The target is a bacterial DUF1232 domain-containing protein.

Target sequence: MSFVAPDYRAELRRFVHGYAGAHQDAILRAGDVFDFYSSLMTDERVRGDARGLVAAVLAYFVVPDDVLPEEDLGPYGLLDDLFLAAHVFRMLRRQLAPEVIADAWAEDDEITKVMDVVYSESRGALGKLRRDVLRVAGLS

Starting binder sequence: MTIAESIVKKFRDNPGGAKYFEFFVNQFPDEDIIDELAEIFIEYPSPDDSEETKKLKKKLKEFLKER

Computed backbone of the complex, before any changes:
Amino acid sequence: MSFVAPDYRAELRRFVHGYAGAHQDAILRAGDVFDFYSSLMTDERVRGDARGLVAAVLAYFVVPDDVLPEEDLGPYGLLDDLFLAAHVFRMLRRQLAPEVIADAWAEDDEITKVMDVVYSESRGALGKLRRDVLRVAGLS
Amino acid sequence: MTIAESIVKKFRDNPGGAKYFEFFVNQFPDEDIIDELAEIFIEYPSPDDSEETKKLKKKLKEFLKER
């Protein structure tokens, strides 16, 4: 059985489209980051603990959050999702071959630079809330 | 609590979580982690599953049986 539901990826990109404001350099990349994790999820070379981490990031995006609720904050509310994604990326760089990471990244710019911006911006915005994000995601 | 258990908890503790979990499973149906998550979802301790959750548990049991 398959879903007839709308494509979450397209909904995410539509949600952030045109966002201008605090942390926009990270927020506008949410679709690219989600696509990266989606590609890793279906890659046979991603196994074991790494697959669990990838699944955790995707699940965090899909389920509406209570840490930064998007209903109240608009696209700003994606900063906890983005923090988790950037945090996990740093773990995955130590676990996955560079080729696996490169193959999953569909954009023309360098993923490391993108993820550094996402990490820096989201970390700054969340402050102490980073502990809550990691706890909810099962990483602490 | 494992990463897999934390993932399922996020779905099970959220209103409408069954809908989100079914969507998630259908996006990645052929992954070993999905079987683990489905098993945990079915066994998740909850005294009062919604009708939507009960319906999904039935679908997940069929899904696992066919694999």

All complexes described here were modelled, so the structures and binding outcomes are predictions rather than measurements.

The first mutant, S6K in the binder's first helix, was expected to reduce affinity relative to the starting design. Ser6 had only grazed the target's Val136, Ala137 and Gly138, whereas the longer lysine packed against Gly138. Binder Phe23, Phe28 and Glu31 also picked up contacts, so the contacts did not explain the loss, and serine stayed.

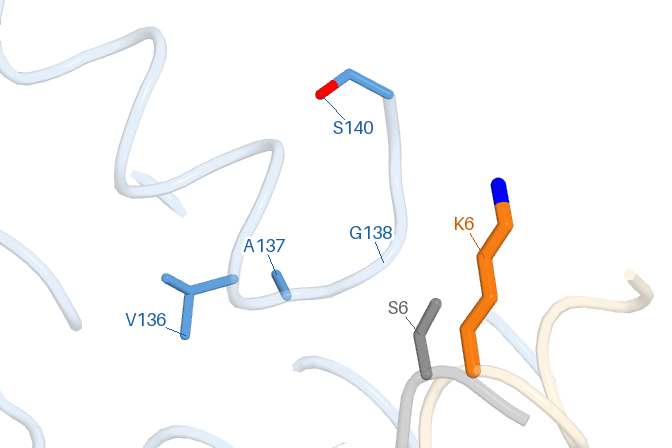
S6K beside target Val136, Ala137, Gly138 and Ser140, with the old side chain in gray, the new one in orange and target residues in blue. Dashes in these pictures mark polar contacts in a single prediction; the description keeps to bonds found in a majority of the models.

F23P, in the second helix, was predicted to destabilize the complex. Phe23 had rested against the target's Phe3 and Tyr8, but proline made no lasting contact, and neighbouring contacts rearranged. Proline both removes the aromatic ring and interrupts a helix's backbone hydrogen bonding, and either effect could have contributed.

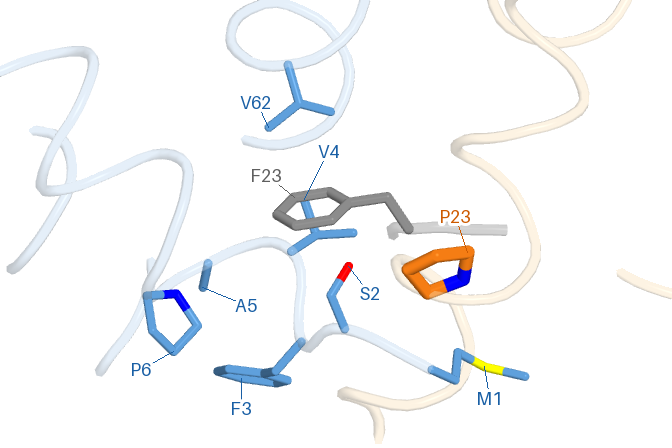
F23P with target Met1 through Pro6 and Val62.

Shortening an acidic loop residue with E31D gave a predicted loss. Asp31 preserved the salt bridge that Glu31 had made to the target's Arg51 and added packing against Met41 and Arg51. The contacts offered no clear cause, though glutamate's extra reach may have allowed a more relaxed pairing of the charges.

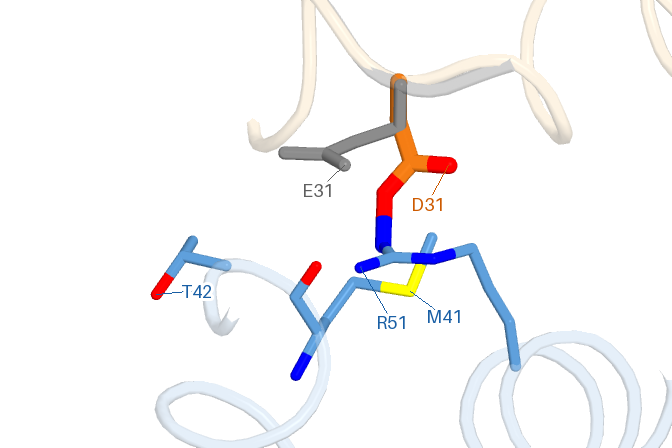
E31D with target Met41, Thr42 and Arg51.

I3E, near the start of the first helix, was expected to reduce affinity. Ile3 had covered the target's Gly52, Leu53 and Ala56, while glutamate touched only Gly52. The salt bridge from binder Lys10 to target Asp65 also disappeared. A carboxylate was probably a poor match for this nonpolar patch, which offered little to replace the water around the charge.

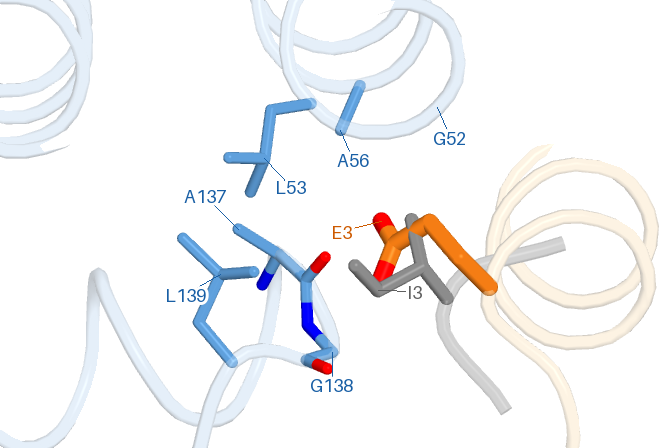
I3E with target Gly52, Leu53, Ala56 and Ala137 through Leu139.

Further along that helix, K10Y brought a predicted loss. Lys10 had lain against the target's Tyr60 and Val63 while pairing with Asp65. Tyrosine kept the packing and extended it to Val136, but could not form the salt bridge. The site seemed to favor lysine's flexible chain and charged tip over a rigid ring.

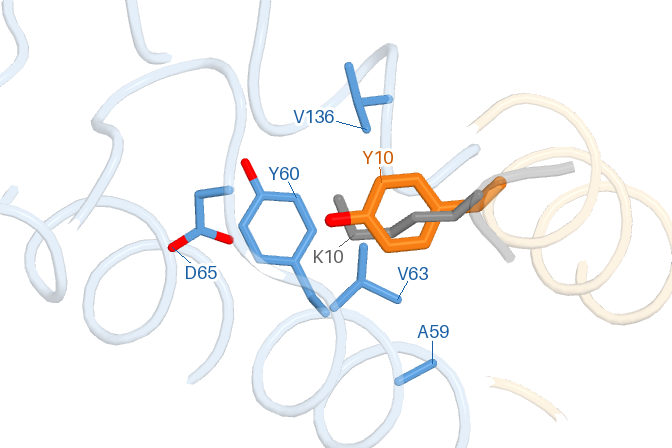
K10Y with target Ala59, Tyr60, Val63, Asp65 and Val136.

F24N, in the second helix, was predicted to destabilize the complex severely. Phe24 had sat on Ala55, Leu58 and Ala59 of a target helix, and the mutant could not be placed reliably on the target. The small alanines likely left room that a broad hydrophobic ring could fill and a short polar amide could not.

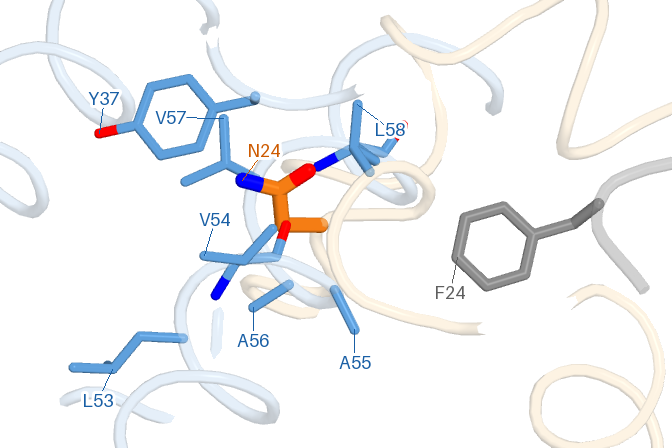
F24N laid onto the earlier design's pose, with target Tyr37 and Leu53 through Leu58.

With I7K in the first helix, the predicted loss was large. Ile7 had packed on the target's Ala55 and Ala56, beside the surface covered by binder Phe24. The lysine mutant had no dependable binding pose, plausibly because it pushed a charge into the hydrophobic centre of the interface. The starting sequence remained the best design so far.

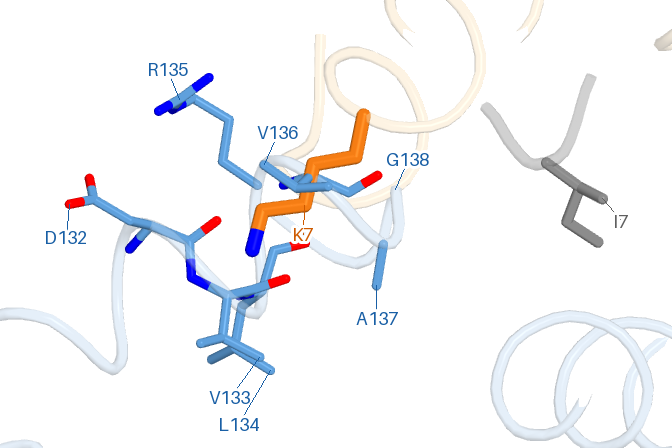
I7K laid onto the earlier design's pose, with target Asp132 through Gly138.

The change I3L was expected to enhance affinity. Leucine retained isoleucine's contacts with the target's Gly52, Leu53 and Ala56 and also reached Gly138 and Leu139 near the target's C terminus. The two side chains are the same size, but leucine branches farther from the backbone, which apparently let it span both nonpolar surfaces. This mutant became the best design so far, and Leu3 was carried forward.

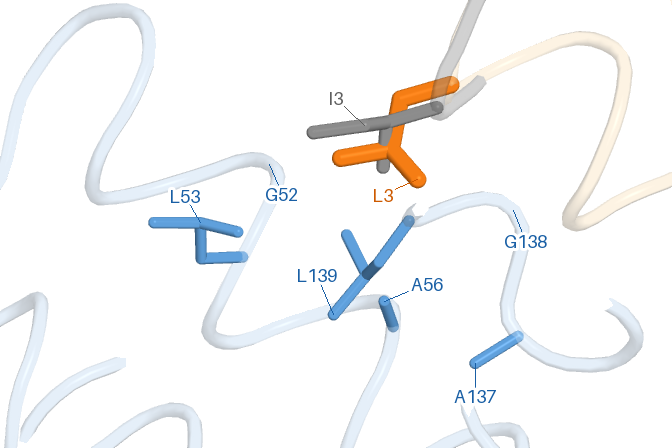
I3L with target Gly52, Leu53, Ala56 and Ala137 through Leu139.

On that background, I34S in the third helix was expected to reduce affinity sharply. Ile34 had touched the target's Met41, and with serine the model no longer settled on a convincing complex. That was a heavy cost for a modest contact, so the isoleucine may also have supported the binder's own fold.

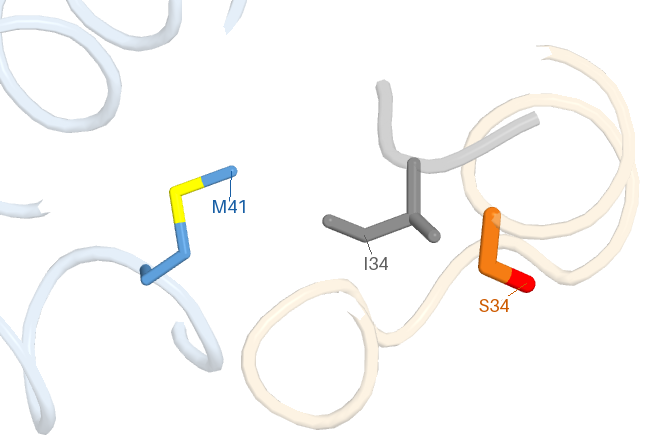
I34S with target Met41.

E66V, at the end of the fourth helix, left predicted affinity essentially unchanged. Neither glutamate nor valine held a consistent contact with the target, which probably explained why trading a charge for a hydrophobic group mattered so little. The change was not kept.

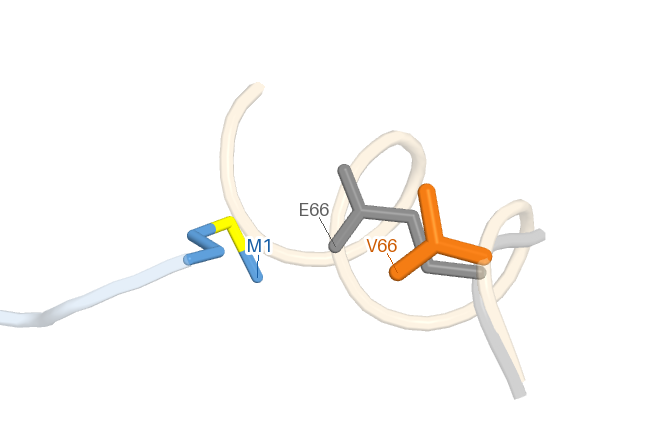
E66V with target Met1.

Back in the first helix, F11V produced a large predicted loss. Phe11 had packed against the target's Ala59 and Val63, while the valine mutant yielded no trustworthy pose. Valine is also hydrophobic, so the result suggested that the site needed the ring's size or shape as well.

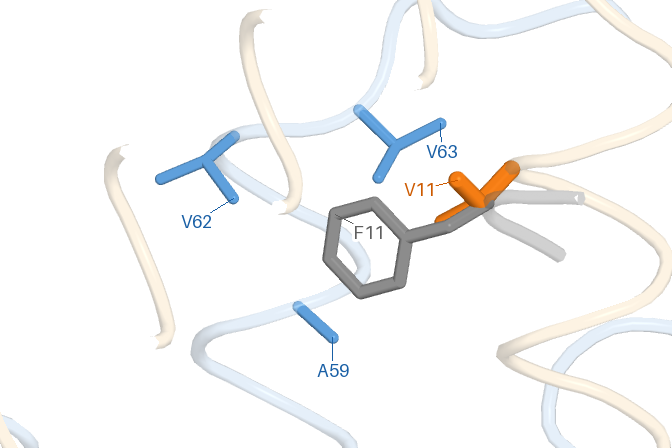
F11V with target Ala59, Val62 and Val63.

N26I, in the second helix, was predicted to be roughly neutral. Asn26 had no persistent target contact in this model, and isoleucine added packing against the target's Phe3. That residue lies in the target's N-terminal loop, where an extra contact may have been too loosely held to help. Asparagine was retained.

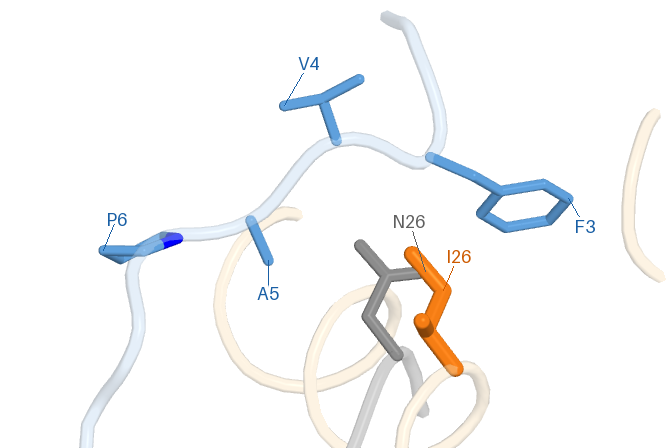
N26I with target Phe3, Val4, Ala5 and Pro6.

The next mutant, F11I, was predicted to destabilize the complex greatly. Isoleucine still touched the target's Val63 but lost the contact Phe11 had made with Ala59. Like valine, it branches close to the backbone and probably lacked the reach to cover both residues.

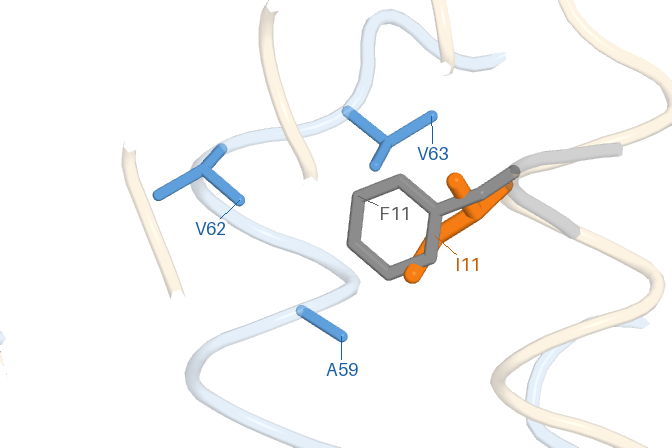
F11I with target Ala59, Val62 and Val63.

N14H, in the loop after the first helix, gave a predicted gain. Asn14 had packed on the target's Val63 and formed a hydrogen bond to the backbone of Pro64. Histidine gave up that bond and packed against both residues, while binder Lys59 and Leu60 gained contact with target Met1. The flat imidazole ring may have covered the valine and proline better than the smaller amide did. His14 joined Leu3 in the best design so far.

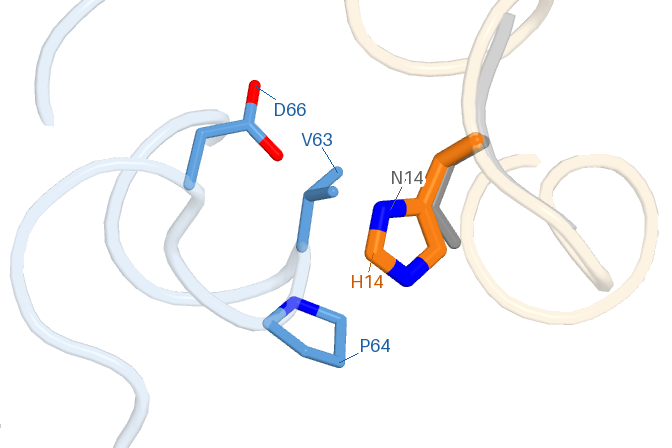
N14H with target Val63, Pro64 and Asp66.

F11I was then made again, this time alongside His14, and was once more expected to reduce affinity sharply. Phe11 had still been resting on the target's Ala59 and Val63, and this time the mutant had no reliable pose. The neighbouring histidine evidently could not compensate for the missing phenyl ring.

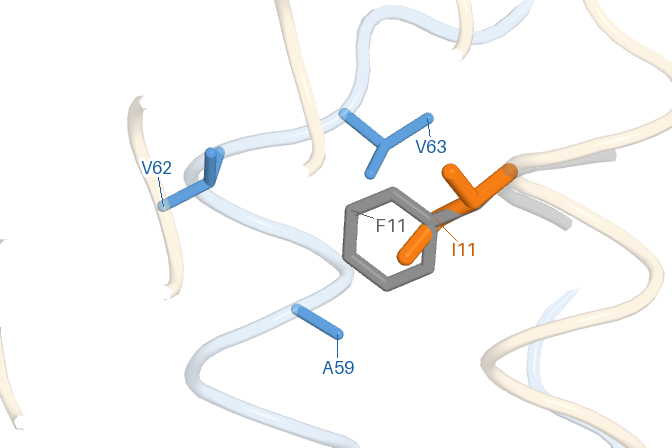
F11I with target Ala59, Val62 and Val63.

For K10I, the predicted loss was also large. In the best design so far, Lys10 had stretched across the target's Tyr60, Val63 and Val136, whereas isoleucine touched only Val63. Binder Leu3 also lost Ala56 and Gly138 on the target, and binder Glu31 lost Thr42, hinting at a wider shift. Lysine had no salt bridge in this model, so its length and flexibility, which neither replacement reproduced together, probably mattered in their own right.

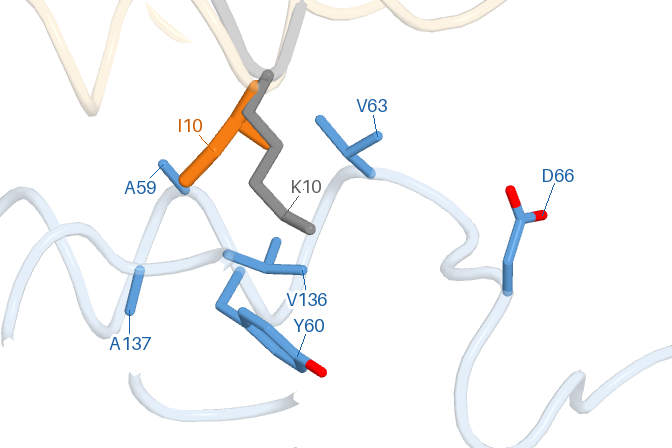
K10I with target Ala59, Tyr60, Val63, Asp66, Val136 and Ala137.

N26E made no appreciable difference to predicted affinity. By this stage Asn26 was packing on the target's Phe3, Val4 and Ala5, with a hydrogen bond to the Val4 backbone. Glutamate kept most of this, exchanging the packing on Ala5 for a hydrogen bond to its backbone, and a few contacts shifted elsewhere. With amide, hydrophobic and acidic side chains faring alike, the position appeared tolerant, and Asn26 stayed.

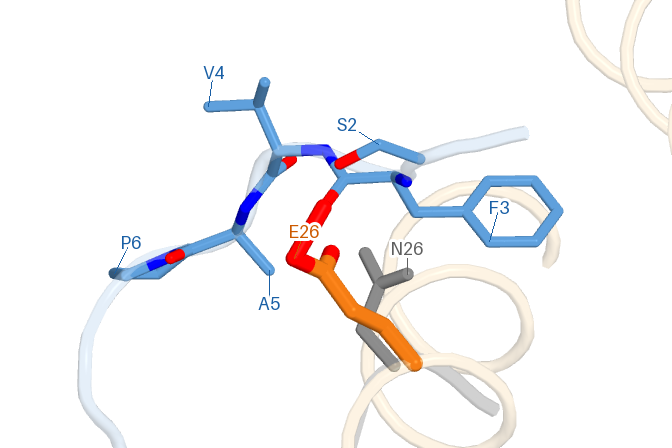
N26E with target Ser2 through Pro6.

Y20K, in the second helix, was predicted to destabilize the complex. Tyr20 had packed on the target's Pro64, and lysine touched both Pro64 and Val62. Other contacts were reshuffled, with binder Lys59 and Leu60 leaving target Met1. The contacts gave no simple explanation, although an aromatic face often sits against proline better than a flexible charged chain does.

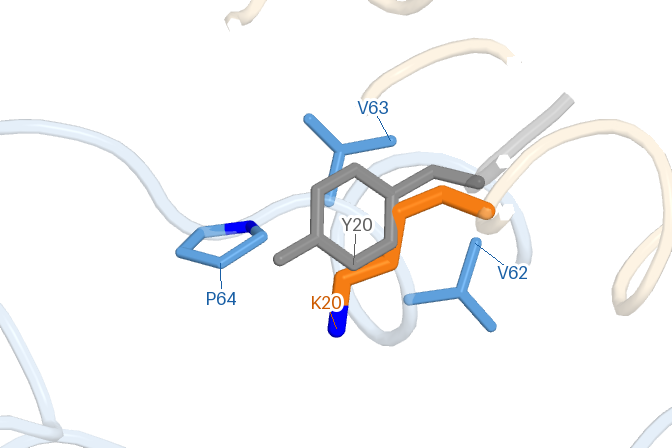
Y20K with target Val62, Val63 and Pro64.

Q27M, at the end of the second helix, was expected to enhance affinity. Gln27 had only brushed the target's Ala5, Pro6 and Tyr8, whereas methionine packed against Tyr8 and Phe34. Its flexible, nonpolar thioether likely suited these aromatic rings better than a polar amide. The gain came even though binder Glu22 and Asn26 lost packing on the target's N-terminal loop, and Met27 was kept.

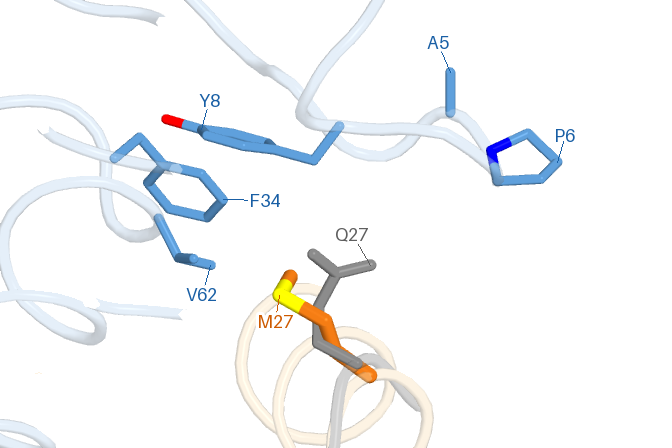
Q27M with target Ala5, Pro6, Tyr8, Phe34 and Val62.

That last mutant was the best design overall. It combined I3L, N14H and Q27M, had a confidently modelled interface, and represented a large predicted gain over the starting design.

Final binder sequence: MTLAESIVKKFRDHPGGAKYFEFFVNMFPDEDIIDELAEIFIEYPSPDDSEETKKLKKKLKEFLKER

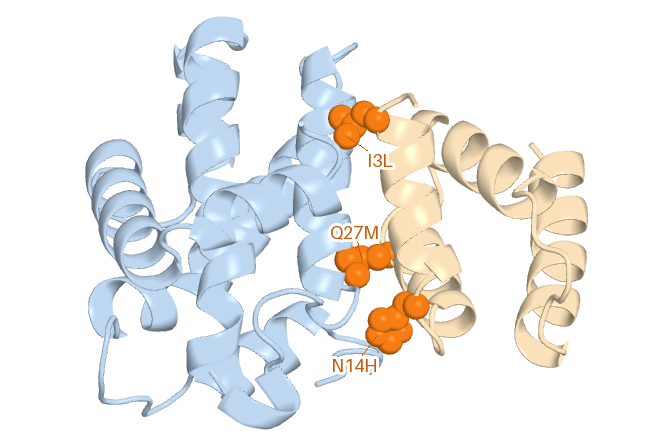
The final complex, with the target in pale blue, the binder in pale orange and the side chains that differ from the start as orange spheres.

The predictions favored a binder that covered the target's nonpolar surface from Gly52 to Val63 with well-fitted hydrophobic side chains. The binder's Ile7, Phe11 and Phe24 carried this centre, with Ile34 on target Met41 nearby. Around them, the models preferred leucine at position 3 to reach the target's Gly138 and Leu139, histidine at 14 against Val63 and Pro64, and methionine at 27 against Tyr8 and Phe34. They also favored a long, flexible lysine at 10, aromatic rings at 20 and 23, and glutamate at 31 opposite target Arg51. Binder Phe28, Asp32 and Ile33 made contacts in the final model but were never varied.

The changes to avoid, by these predictions, were charged or small polar residues at the hydrophobic sites, shorter branched replacements for Lys10 or Phe11, proline at 23 and lysine at 6. Binder positions 26 and 66 tolerated the changes tried. Extra contacts alone did not guarantee a predicted gain, and the changes that helped all improved packing against nonpolar or aromatic target residues bordering the existing interface.